Interviewer: The target is a bacterial protein containing a type I restriction enzyme endonuclease domain. Its sequence is: MLRRDRRYRFALPPVFACNNVRYRQEQILKEKAFYDILVRVRDNHSFPYAEEKCITLAKEIAKLVNDKAQYADWSTRDDIKSQLNMDLTVLLYRNGYPPEWDEEVFEKVMEQAENFKKNENE

The starting design is a 72-residue minibinder: SEEELDEEDEEEIEREVERLMKQLEKKMEDAMKEIAEKFGLSDDERRREERKLERVMRKFLRKMLRKRRRRQ

In silico complex, binder last:
Amino acid sequence: MLRRDRRYRFALPPVFACNNVRYRQEQILKEKAFYDILVRVRDNHSFPYAEEKCITLAKEIAKLVNDKAQYADWSTRDDIKSQLNMDLTVLLYRNGYPPEWDEEVFEKVMEQAENFKKNENE
Amino acid sequence: SEEELDEEDEEEIEREVERLMKQLEKKMEDAMKEIAEKFGLSDDERRREERKLERVMRKFLRKMLRKRRRRQ
Repeated sequence: MLRRDRRYRFALPPVFACNNVRYRQEQILKEKAFYDILVRVRDNHSFPYAEEKCITLAKEIAKLVNDKAQYADWSTRDDIKSQLNMDLTVLLYRNGYPPEWDEEVFEKVMEQAENFKKNENE
Repeated sequence: SEEELDEEDEEEIEREVERLMKQLEKKMEDAMKEIAEKFGLSDDERRREERKLERVMRKFLRKMLRKRRRRQ
């Protein structure tokens, strides 16, 4: 008599699905890092900005960085950096983030984006 | 910080700022149209905000280009 094992898992992910999980985890880490930047700048300069707006804005910043930093040499290209700075400045304005701190936010975002690249070389 | 730059370097930086601002011109116009629609800005308010954005961008570009020259 054949025995049947009902504990067999059915959702053995394909290689593509495994890559999606790792990609999503990396994206969440990037979003968290940009969120922390927005909150720290907010708190250091003592202005009101809602936490849920920080979360939404951090996700949009991560999308901008992914789009512009897809090239290995992006951080040395003045045209890409100026475009990223413009897009970030507009994004912050549209979401009501005080414009006085845009430069500080951008510098911290750039630094964090470079740190993500460095850590990928393990 | 930037005391190592001479007058010729500063003139080249300003030329590069204008070149980069020209590349950003369409993007800035499109962004300001969207902002004006979202916030219901009058034409005067839109122009005032556009001038603010332009000043912010020029300040950033000068700082970026000066920092790059100092490091090289």

How does it sit?

Designer: All structures and binding changes here are computer predictions, not measurements. Two binder helices lie against a mostly helical target surface. The binder's Leu24, Met28, Leu53 and Met57 gather around target Met86, while its Ile35 and Phe39 rest on target Tyr93 and Arg94. Salt bridges border this nonpolar patch, including those from binder Lys59 and Lys63 to target Glu103. This design is our initial baseline.

Interviewer: Take p.Phe39Pro/p.Met64Asn. Binder Phe39 covers target Tyr93 and Arg94, and binder Met64 lies against target Asp78 and Lys81. Favourable or unfavourable for binding?

Designer: Strongly unfavourable in the prediction, with no reliable placement on the target. Proline tends to break helices and asparagine offers less packing surface than methionine, so either swap could be responsible.

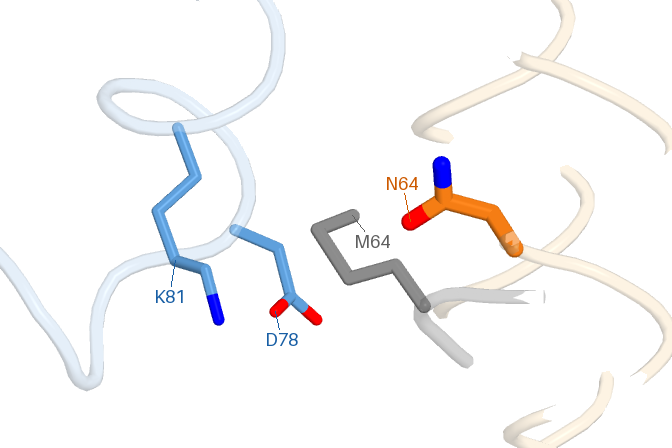
Position 64 in p.Met64Asn, overlaid on the baseline pose, with the old side chain gray, the new one orange, and target Asp78 and Lys81 blue. The close-ups each come from a single predicted structure, whose polar contacts are dashed; some don't hold up in repeat predictions, and the text doesn't count them.

Interviewer: In p.Ile35Tyr/p.Met57Tyr, tyrosines replace an isoleucine on target Tyr93 and Arg94 and a methionine on target Asn85 and Met86. Gain, loss, or wash?

Designer: A large predicted loss. The binding arrangement is too uncertain to read contacts from, but the bulky rings may crowd the helices away from the target.

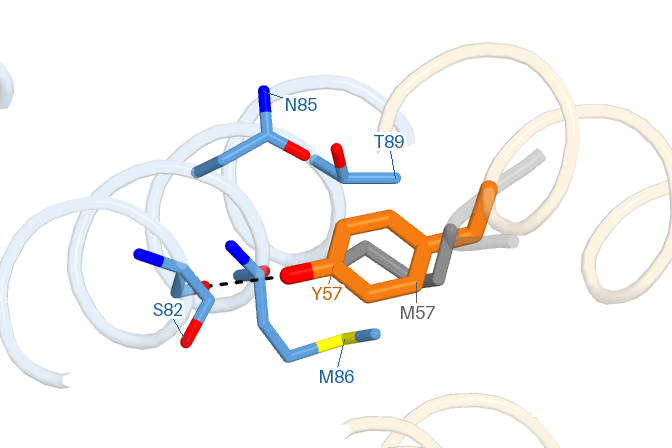
The swap p.Met57Tyr beside target Ser82, Asn85, Met86 and Thr89.

Interviewer: Binder Lys27 touches target Met86 and pairs with target Asp87, though it also nears the target's positive Lys68. Binder Ile35 meets target Tyr93 and Arg94. Is p.Lys27Ala/p.Ile35Val likely to strengthen binding?

Designer: No, it is predicted to weaken it greatly, and no dependable pose emerges. Losing the salt bridge and trimming both side chains plausibly outweighs any relief from repulsion.

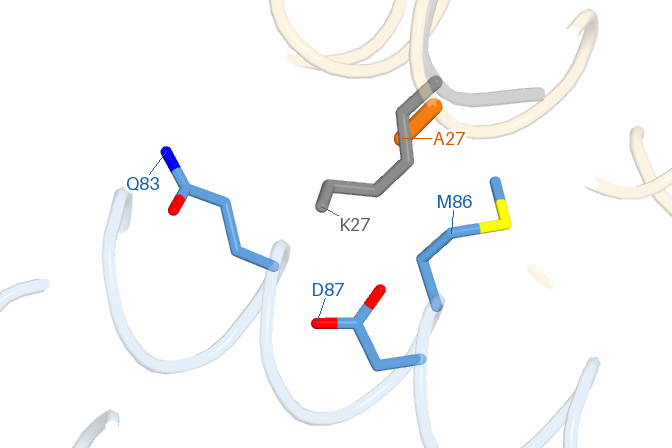
The swap p.Lys27Ala, overlaid on the baseline pose, with target Gln83, Met86 and Asp87.

Interviewer: Binder Leu20 rests on target Asp78, and binder Leu24 on target Ser82, Gln83 and Met86. Is p.Leu20Glu/p.Leu24Ile favourable or unfavourable?

Designer: Very unfavourable, as modelled, and the binder's position becomes uncertain. Glutamate may be repelled by target Asp78, and isoleucine branches nearer the backbone, which could alter the fit.

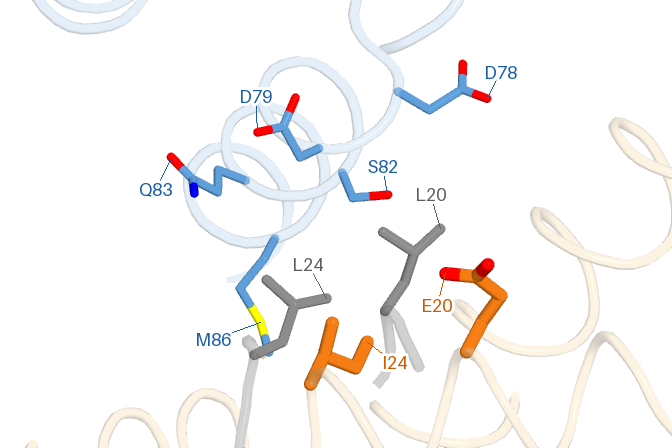
The swaps p.Leu20Glu/p.Leu24Ile with target Asp78, Asp79, Ser82, Gln83 and Met86.

Interviewer: Consider p.Leu20Phe/p.Phe60Trp, enlarging the leucine on target Asp78 and the phenylalanine on target Asn85 and Phe106. Gain, loss, or wash?

Designer: A predicted loss. Both keep their partners, with Phe20 adding target Ser82 and Trp60 adding target Lys81 and Ser82. However, binder Phe39 leaves target Tyr93 and binder Leu61 leaves target Ser82. Larger rings may win local contact at the expense of the overall fit.

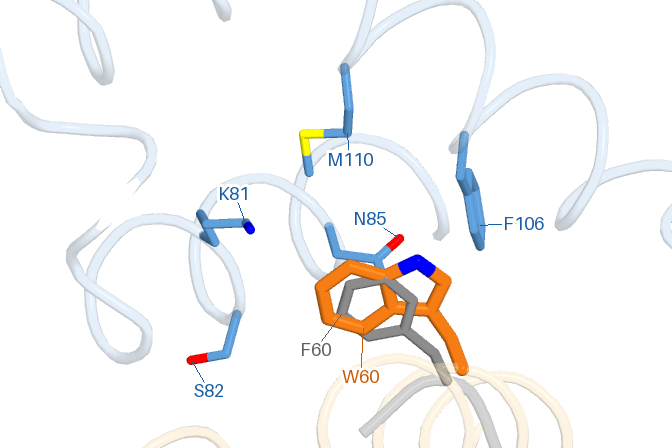
The swap p.Phe60Trp among target Lys81, Ser82, Asn85, Phe106 and Met110.

Interviewer: Binder Lys63 forms salt bridges with target Glu103 and Glu107, and binder Met64 meets target Asp78 and Lys81. Would p.Lys63Glu/p.Met64Leu strengthen binding?

Designer: No, expected binding is far weaker, without a trustworthy pose. Placing an acid beside two target acids is a likely cause, although the leucine's effect cannot be separated out.

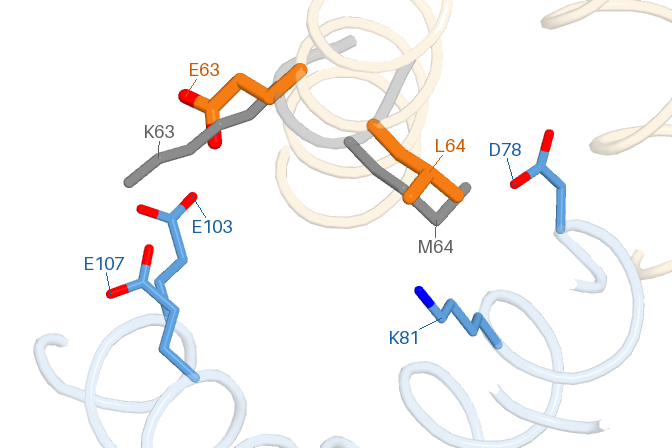
The swaps p.Lys63Glu/p.Met64Leu with target Asp78, Lys81, Glu103 and Glu107.

Interviewer: With p.Glu49His/p.Lys63Gln, we replace a glutamate that touches and hydrogen-bonds to target Tyr93, plus that same bridging lysine. Favourable or unfavourable?

Designer: Unfavourable, by the prediction, and the new contacts cannot be read reliably. Neutral glutamine cannot form salt bridges, and histidine may not reproduce the glutamate's hydrogen-bond geometry.

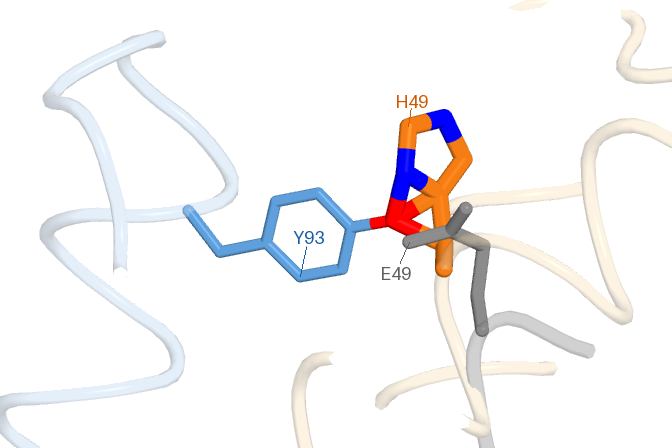
The swap p.Glu49His next to target Tyr93.

Interviewer: Binder Gln23 only grazes target Asp79, while binder Leu24 sits against target Ser82, Gln83 and Met86. Quick check on p.Gln23Lys/p.Leu24Tyr: gain, loss, or wash?

Designer: A heavy computed loss, with no clear docking position. Lysine would seem to suit a nearby aspartate, so I suspect tyrosine is too large for position 24, but this candidate does not isolate it.

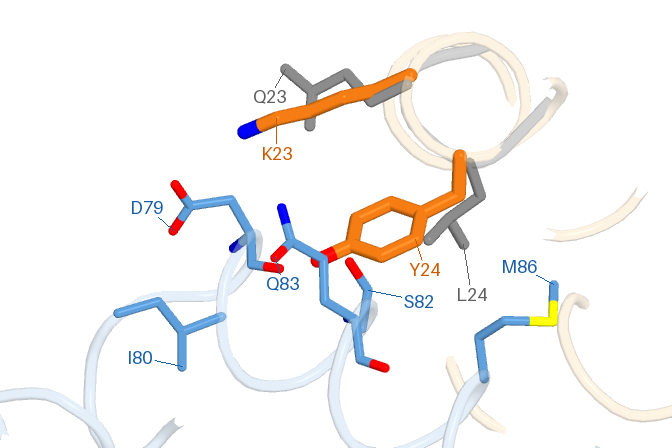
The swaps p.Gln23Lys/p.Leu24Tyr, overlaid on the baseline pose, with target Asp79, Ile80, Ser82, Gln83 and Met86.

Interviewer: Binder Val56 hardly reaches target Thr89, and binder Met57 lies on target Asn85 and Met86. Is p.Val56Met/p.Met57His likely to strengthen binding?

Designer: Yes, the predicted gain is large, and this becomes the baseline. Met56 reaches target Asp102. His57 keeps the old packing, adds target Ser82, and hydrogen-bonds to that serine's side chain and backbone as well as to target Asn85. Binder Lys27 loses its contact with target Met86. Histidine's compact polar ring probably satisfies groups that methionine merely covers, in a space that may not fit tyrosine. The longer reach at 56 could contribute too.

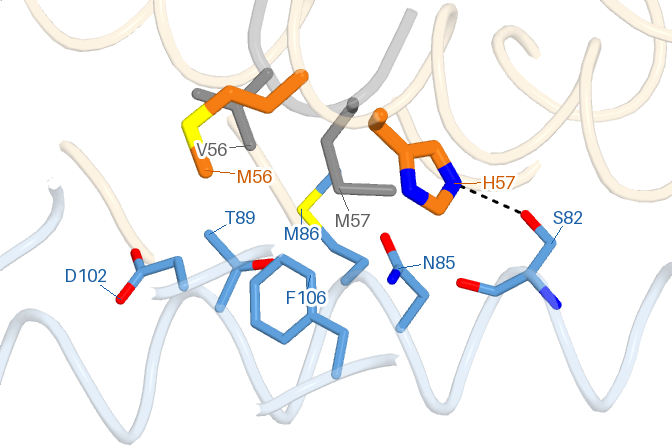
The swaps p.Val56Met/p.Met57His with target Ser82, Asn85, Met86, Thr89, Asp102 and Phe106.

Interviewer: In p.Glu34Gln/p.Phe39Asp, the outgoing glutamate forms a salt bridge with target Arg94, and the phenylalanine covers target Tyr93 and Arg94. Favourable or unfavourable?

Designer: Predicted to be strongly unfavourable, with the pose in doubt. Aspartate could in principle pair with arginine, but it probably cannot replace the ring's packing, and glutamine gives up the existing charge pair.

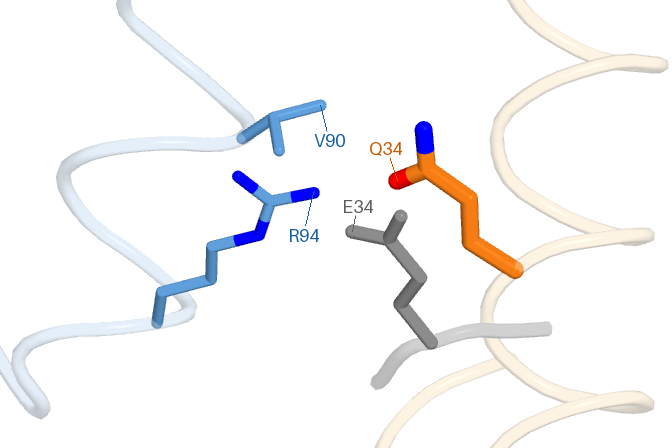
The swap p.Glu34Gln, overlaid on the baseline pose, with target Val90 and Arg94.

Interviewer: Binder Leu20 now touches target Asp78 and Asp79, and binder Lys59 pairs with target Glu103. Is p.Leu20Thr/p.Lys59Phe a gain, loss, or wash?

Designer: A large modelled loss, with no convincing placement. Phenylalanine cannot keep the salt bridge, and threonine is shorter and less suited to helices than leucine. Both may matter.

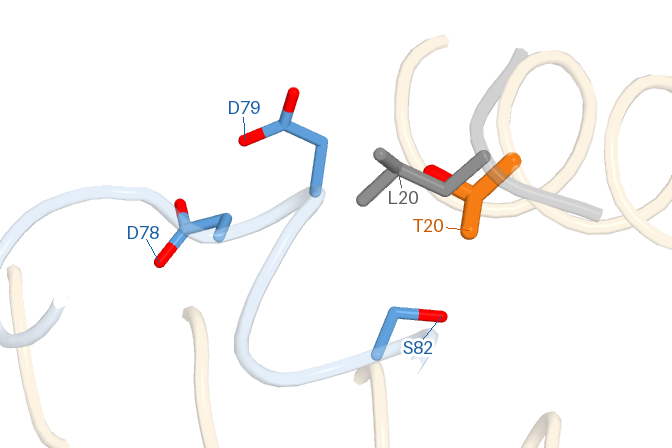
The swap p.Leu20Thr near target Asp78, Asp79 and Ser82.

Interviewer: Binder Leu53 nestles against target Met86 and Thr89, and binder Leu61 against target Ser82. Is p.Leu53Tyr/p.Leu61Asp likely to strengthen binding?

Designer: No, predicted binding falls sharply, leaving no contacts I would trust. Tyrosine may overfill its site, while aspartate would pay to shed water where a leucine packs easily.

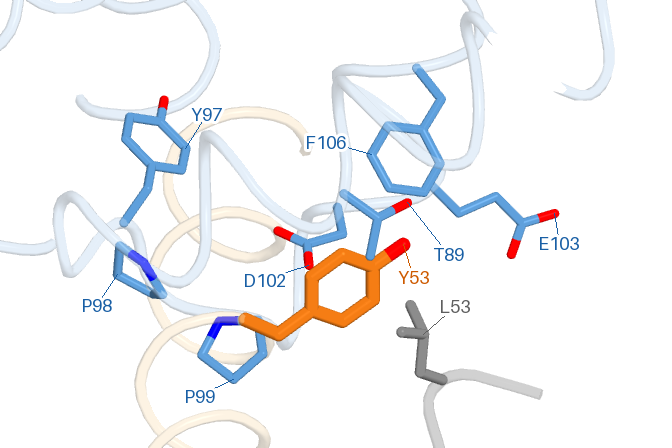
The swap p.Leu53Tyr, overlaid on the baseline pose, with target residues including Thr89, Tyr97, Pro99, Asp102 and Phe106.

Interviewer: Take p.Leu24Asn/p.Arg68Lys. The leucine contacts target Ser82, Gln83 and Met86. The arginine lies against target Thr76 and Asp78, hydrogen-bonding to the former's backbone and forming a salt bridge with the latter, close to target Lys81. Favourable or unfavourable?

Designer: Favourable in the prediction, so both swaps join the baseline. Asn24 hydrogen-bonds to target Ser82 and still touches target Met86. Lys68 keeps the salt bridge, dropping both the target Thr76 contacts and the close approach to positive target Lys81. Elsewhere, binder Leu53 shifts from target Met86 to Tyr93, binder Phe39 leaves that tyrosine, and binder His57 loses its backbone hydrogen bond. The new polar pairing or reduced repulsion may explain the gain, but neither swap earns sole credit.

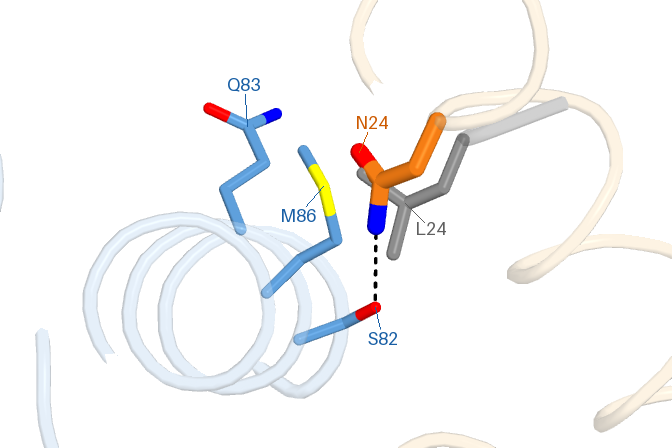
The swap p.Leu24Asn with target Ser82, Gln83 and Met86.

Interviewer: Binder Gln23 skims target Asp79, and binder Leu61 rests on target Ser82. For p.Gln23Arg/p.Leu61Thr, gain, loss, or wash?

Designer: A computed loss. Arg23 forms a salt bridge with target Asp79, but Thr61 scarcely reaches target Ser82. The added charge pair apparently fails to repay the lost packing.

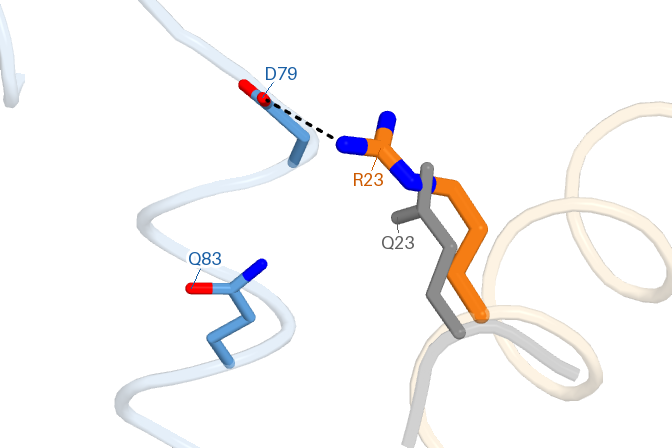
The swap p.Gln23Arg beside target Asp79 and Gln83.

Interviewer: Binder Glu34 now only brushes target Arg94, while binder Leu53 sits on target Thr89 and Tyr93. Would p.Glu34Tyr/p.Leu53Thr strengthen binding?

Designer: No, it is expected to weaken it substantially, and the pose is unresolved. Small, polar threonine may leave the leucine's site underfilled, though the tyrosine could also interfere.

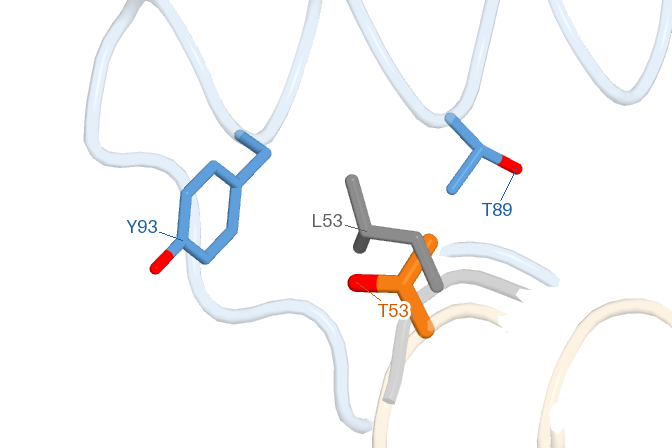
The swap p.Leu53Thr with target Thr89 and Tyr93.

Interviewer: Binder Met64 lies on target Asp78 and Lys81, and binder Leu65 just grazes that aspartate. Is p.Met64Trp/p.Leu65His favourable or unfavourable?

Designer: Unfavourable, as modelled. The new residues make much the same contacts as the old. Binder Lys63 gains packing on target Glu103 but loses its salt bridge to target Glu107, and binder Lys59 loses its bridge to target Glu103. Extra bulk may nudge the helix out of line with those acids.

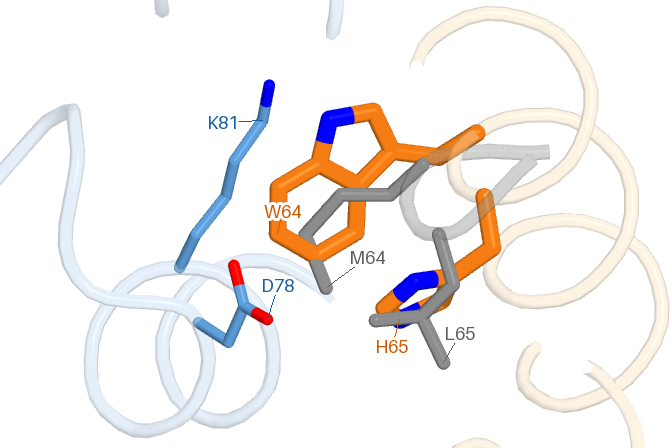
The swaps p.Met64Trp/p.Leu65His near target Asp78 and Lys81.

Interviewer: Binder Leu20 currently meets target Asp79 and Ser82, and binder Phe60 meets target Lys81, Asn85 and Phe106. Quick check on p.Leu20Ser/p.Phe60Tyr: gain, loss, or wash?

Designer: A predicted loss. Ser20 makes only faint contact with target Ser82, and Tyr60 keeps target Asn85 and Phe106 but not Lys81. Binder Asn24 also loses its hydrogen bond to target Ser82. That loosening seems to outweigh binder Glu16 moving clear of the like-charged target Asp78.

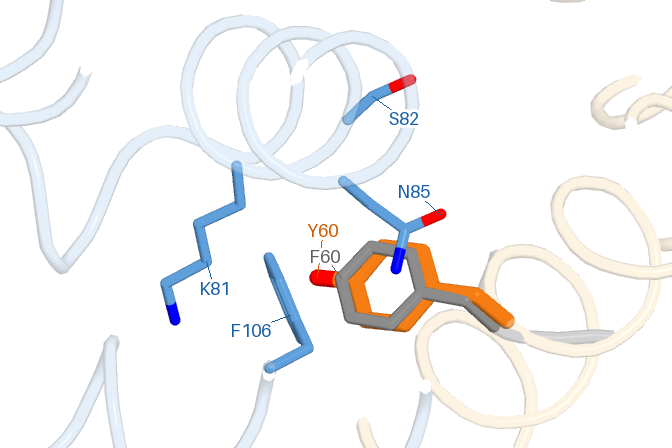
The swap p.Phe60Tyr among target Lys81, Ser82, Asn85 and Phe106.

Interviewer: In p.Leu53Ile/p.Leu65Val, the first leucine contacts target Thr89 and Tyr93, and the second skims target Asp78. Is this likely to strengthen binding?

Designer: No, it is predicted to weaken it. Ile53 keeps both partners, while Val65 has no consistent contact. Binder Leu20 leaves target Asp79, and binder Lys63 loses its bridge to target Glu107. The local contacts do not explain those distant changes.

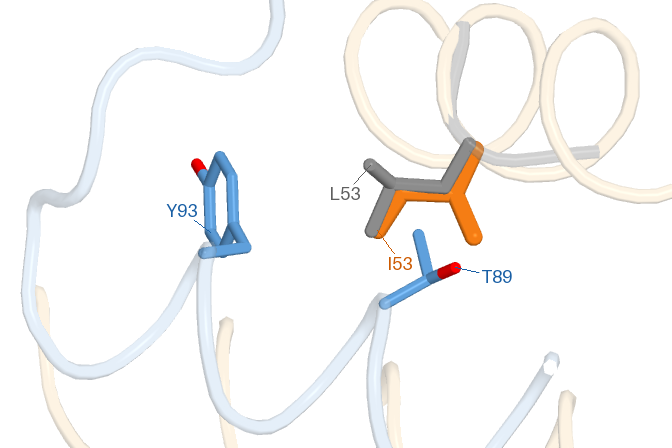
The swap p.Leu53Ile beside target Thr89 and Tyr93.

Interviewer: Which design comes out best overall?

Designer: The one carrying p.Leu24Asn/p.Val56Met/p.Met57His/p.Arg68Lys. Its predicted binding is far better than the start's, and its interface is modelled with confidence. Its sequence is: SEEELDEEDEEEIEREVERLMKQNEKKMEDAMKEIAEKFGLSDDERRREERKLERMHRKFLRKMLRKKRRRQ

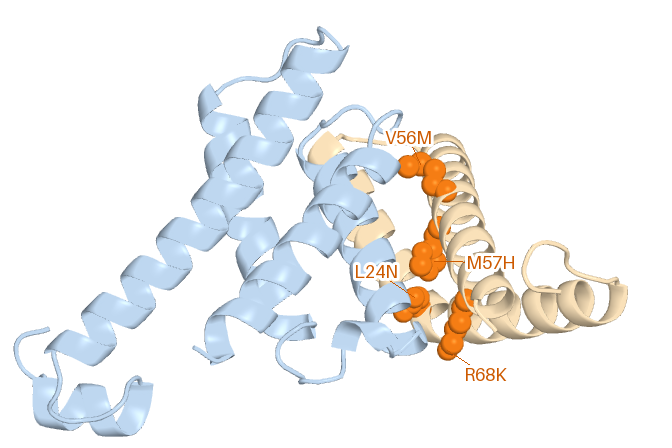
The whole final complex, with the target pale blue, the binder pale orange, and side chains that differ from the start as orange spheres.

Interviewer: So what does this target want from a binder?

Designer: The predictions favour compact hydrogen-bonding side chains facing target Ser82 and Asn85: binder His57 bonds to both, and binder Asn24 to the serine. Around them, they favour nonpolar packing. The binder's Met28 and Ala31 cover the target's Met86 and Val90 patch, its Ile35, Phe39 and Leu53 cover target Thr89, Tyr93 and Arg94, and its Met56 reaches target Pro99 and Asp102. Binder Phe60 meets target Phe106, while binder Leu20, Leu61 and Met64 line the target from Asp78 to Ser82.

At the edges, they favour binder lysines opposite target acids: position 27 for Asp87, 59 and 63 for the Glu103 and Glu107 patch, and 68 for Asp78. Binder Glu49 supplies a hydrogen bond to target Tyr93.

They argue against removing those charges, shortening the packing leucines, placing acids or proline at packing positions, and enlarging interface residues to tyrosine or tryptophan. Since the swaps all come in pairs, each single-position preference remains an inference.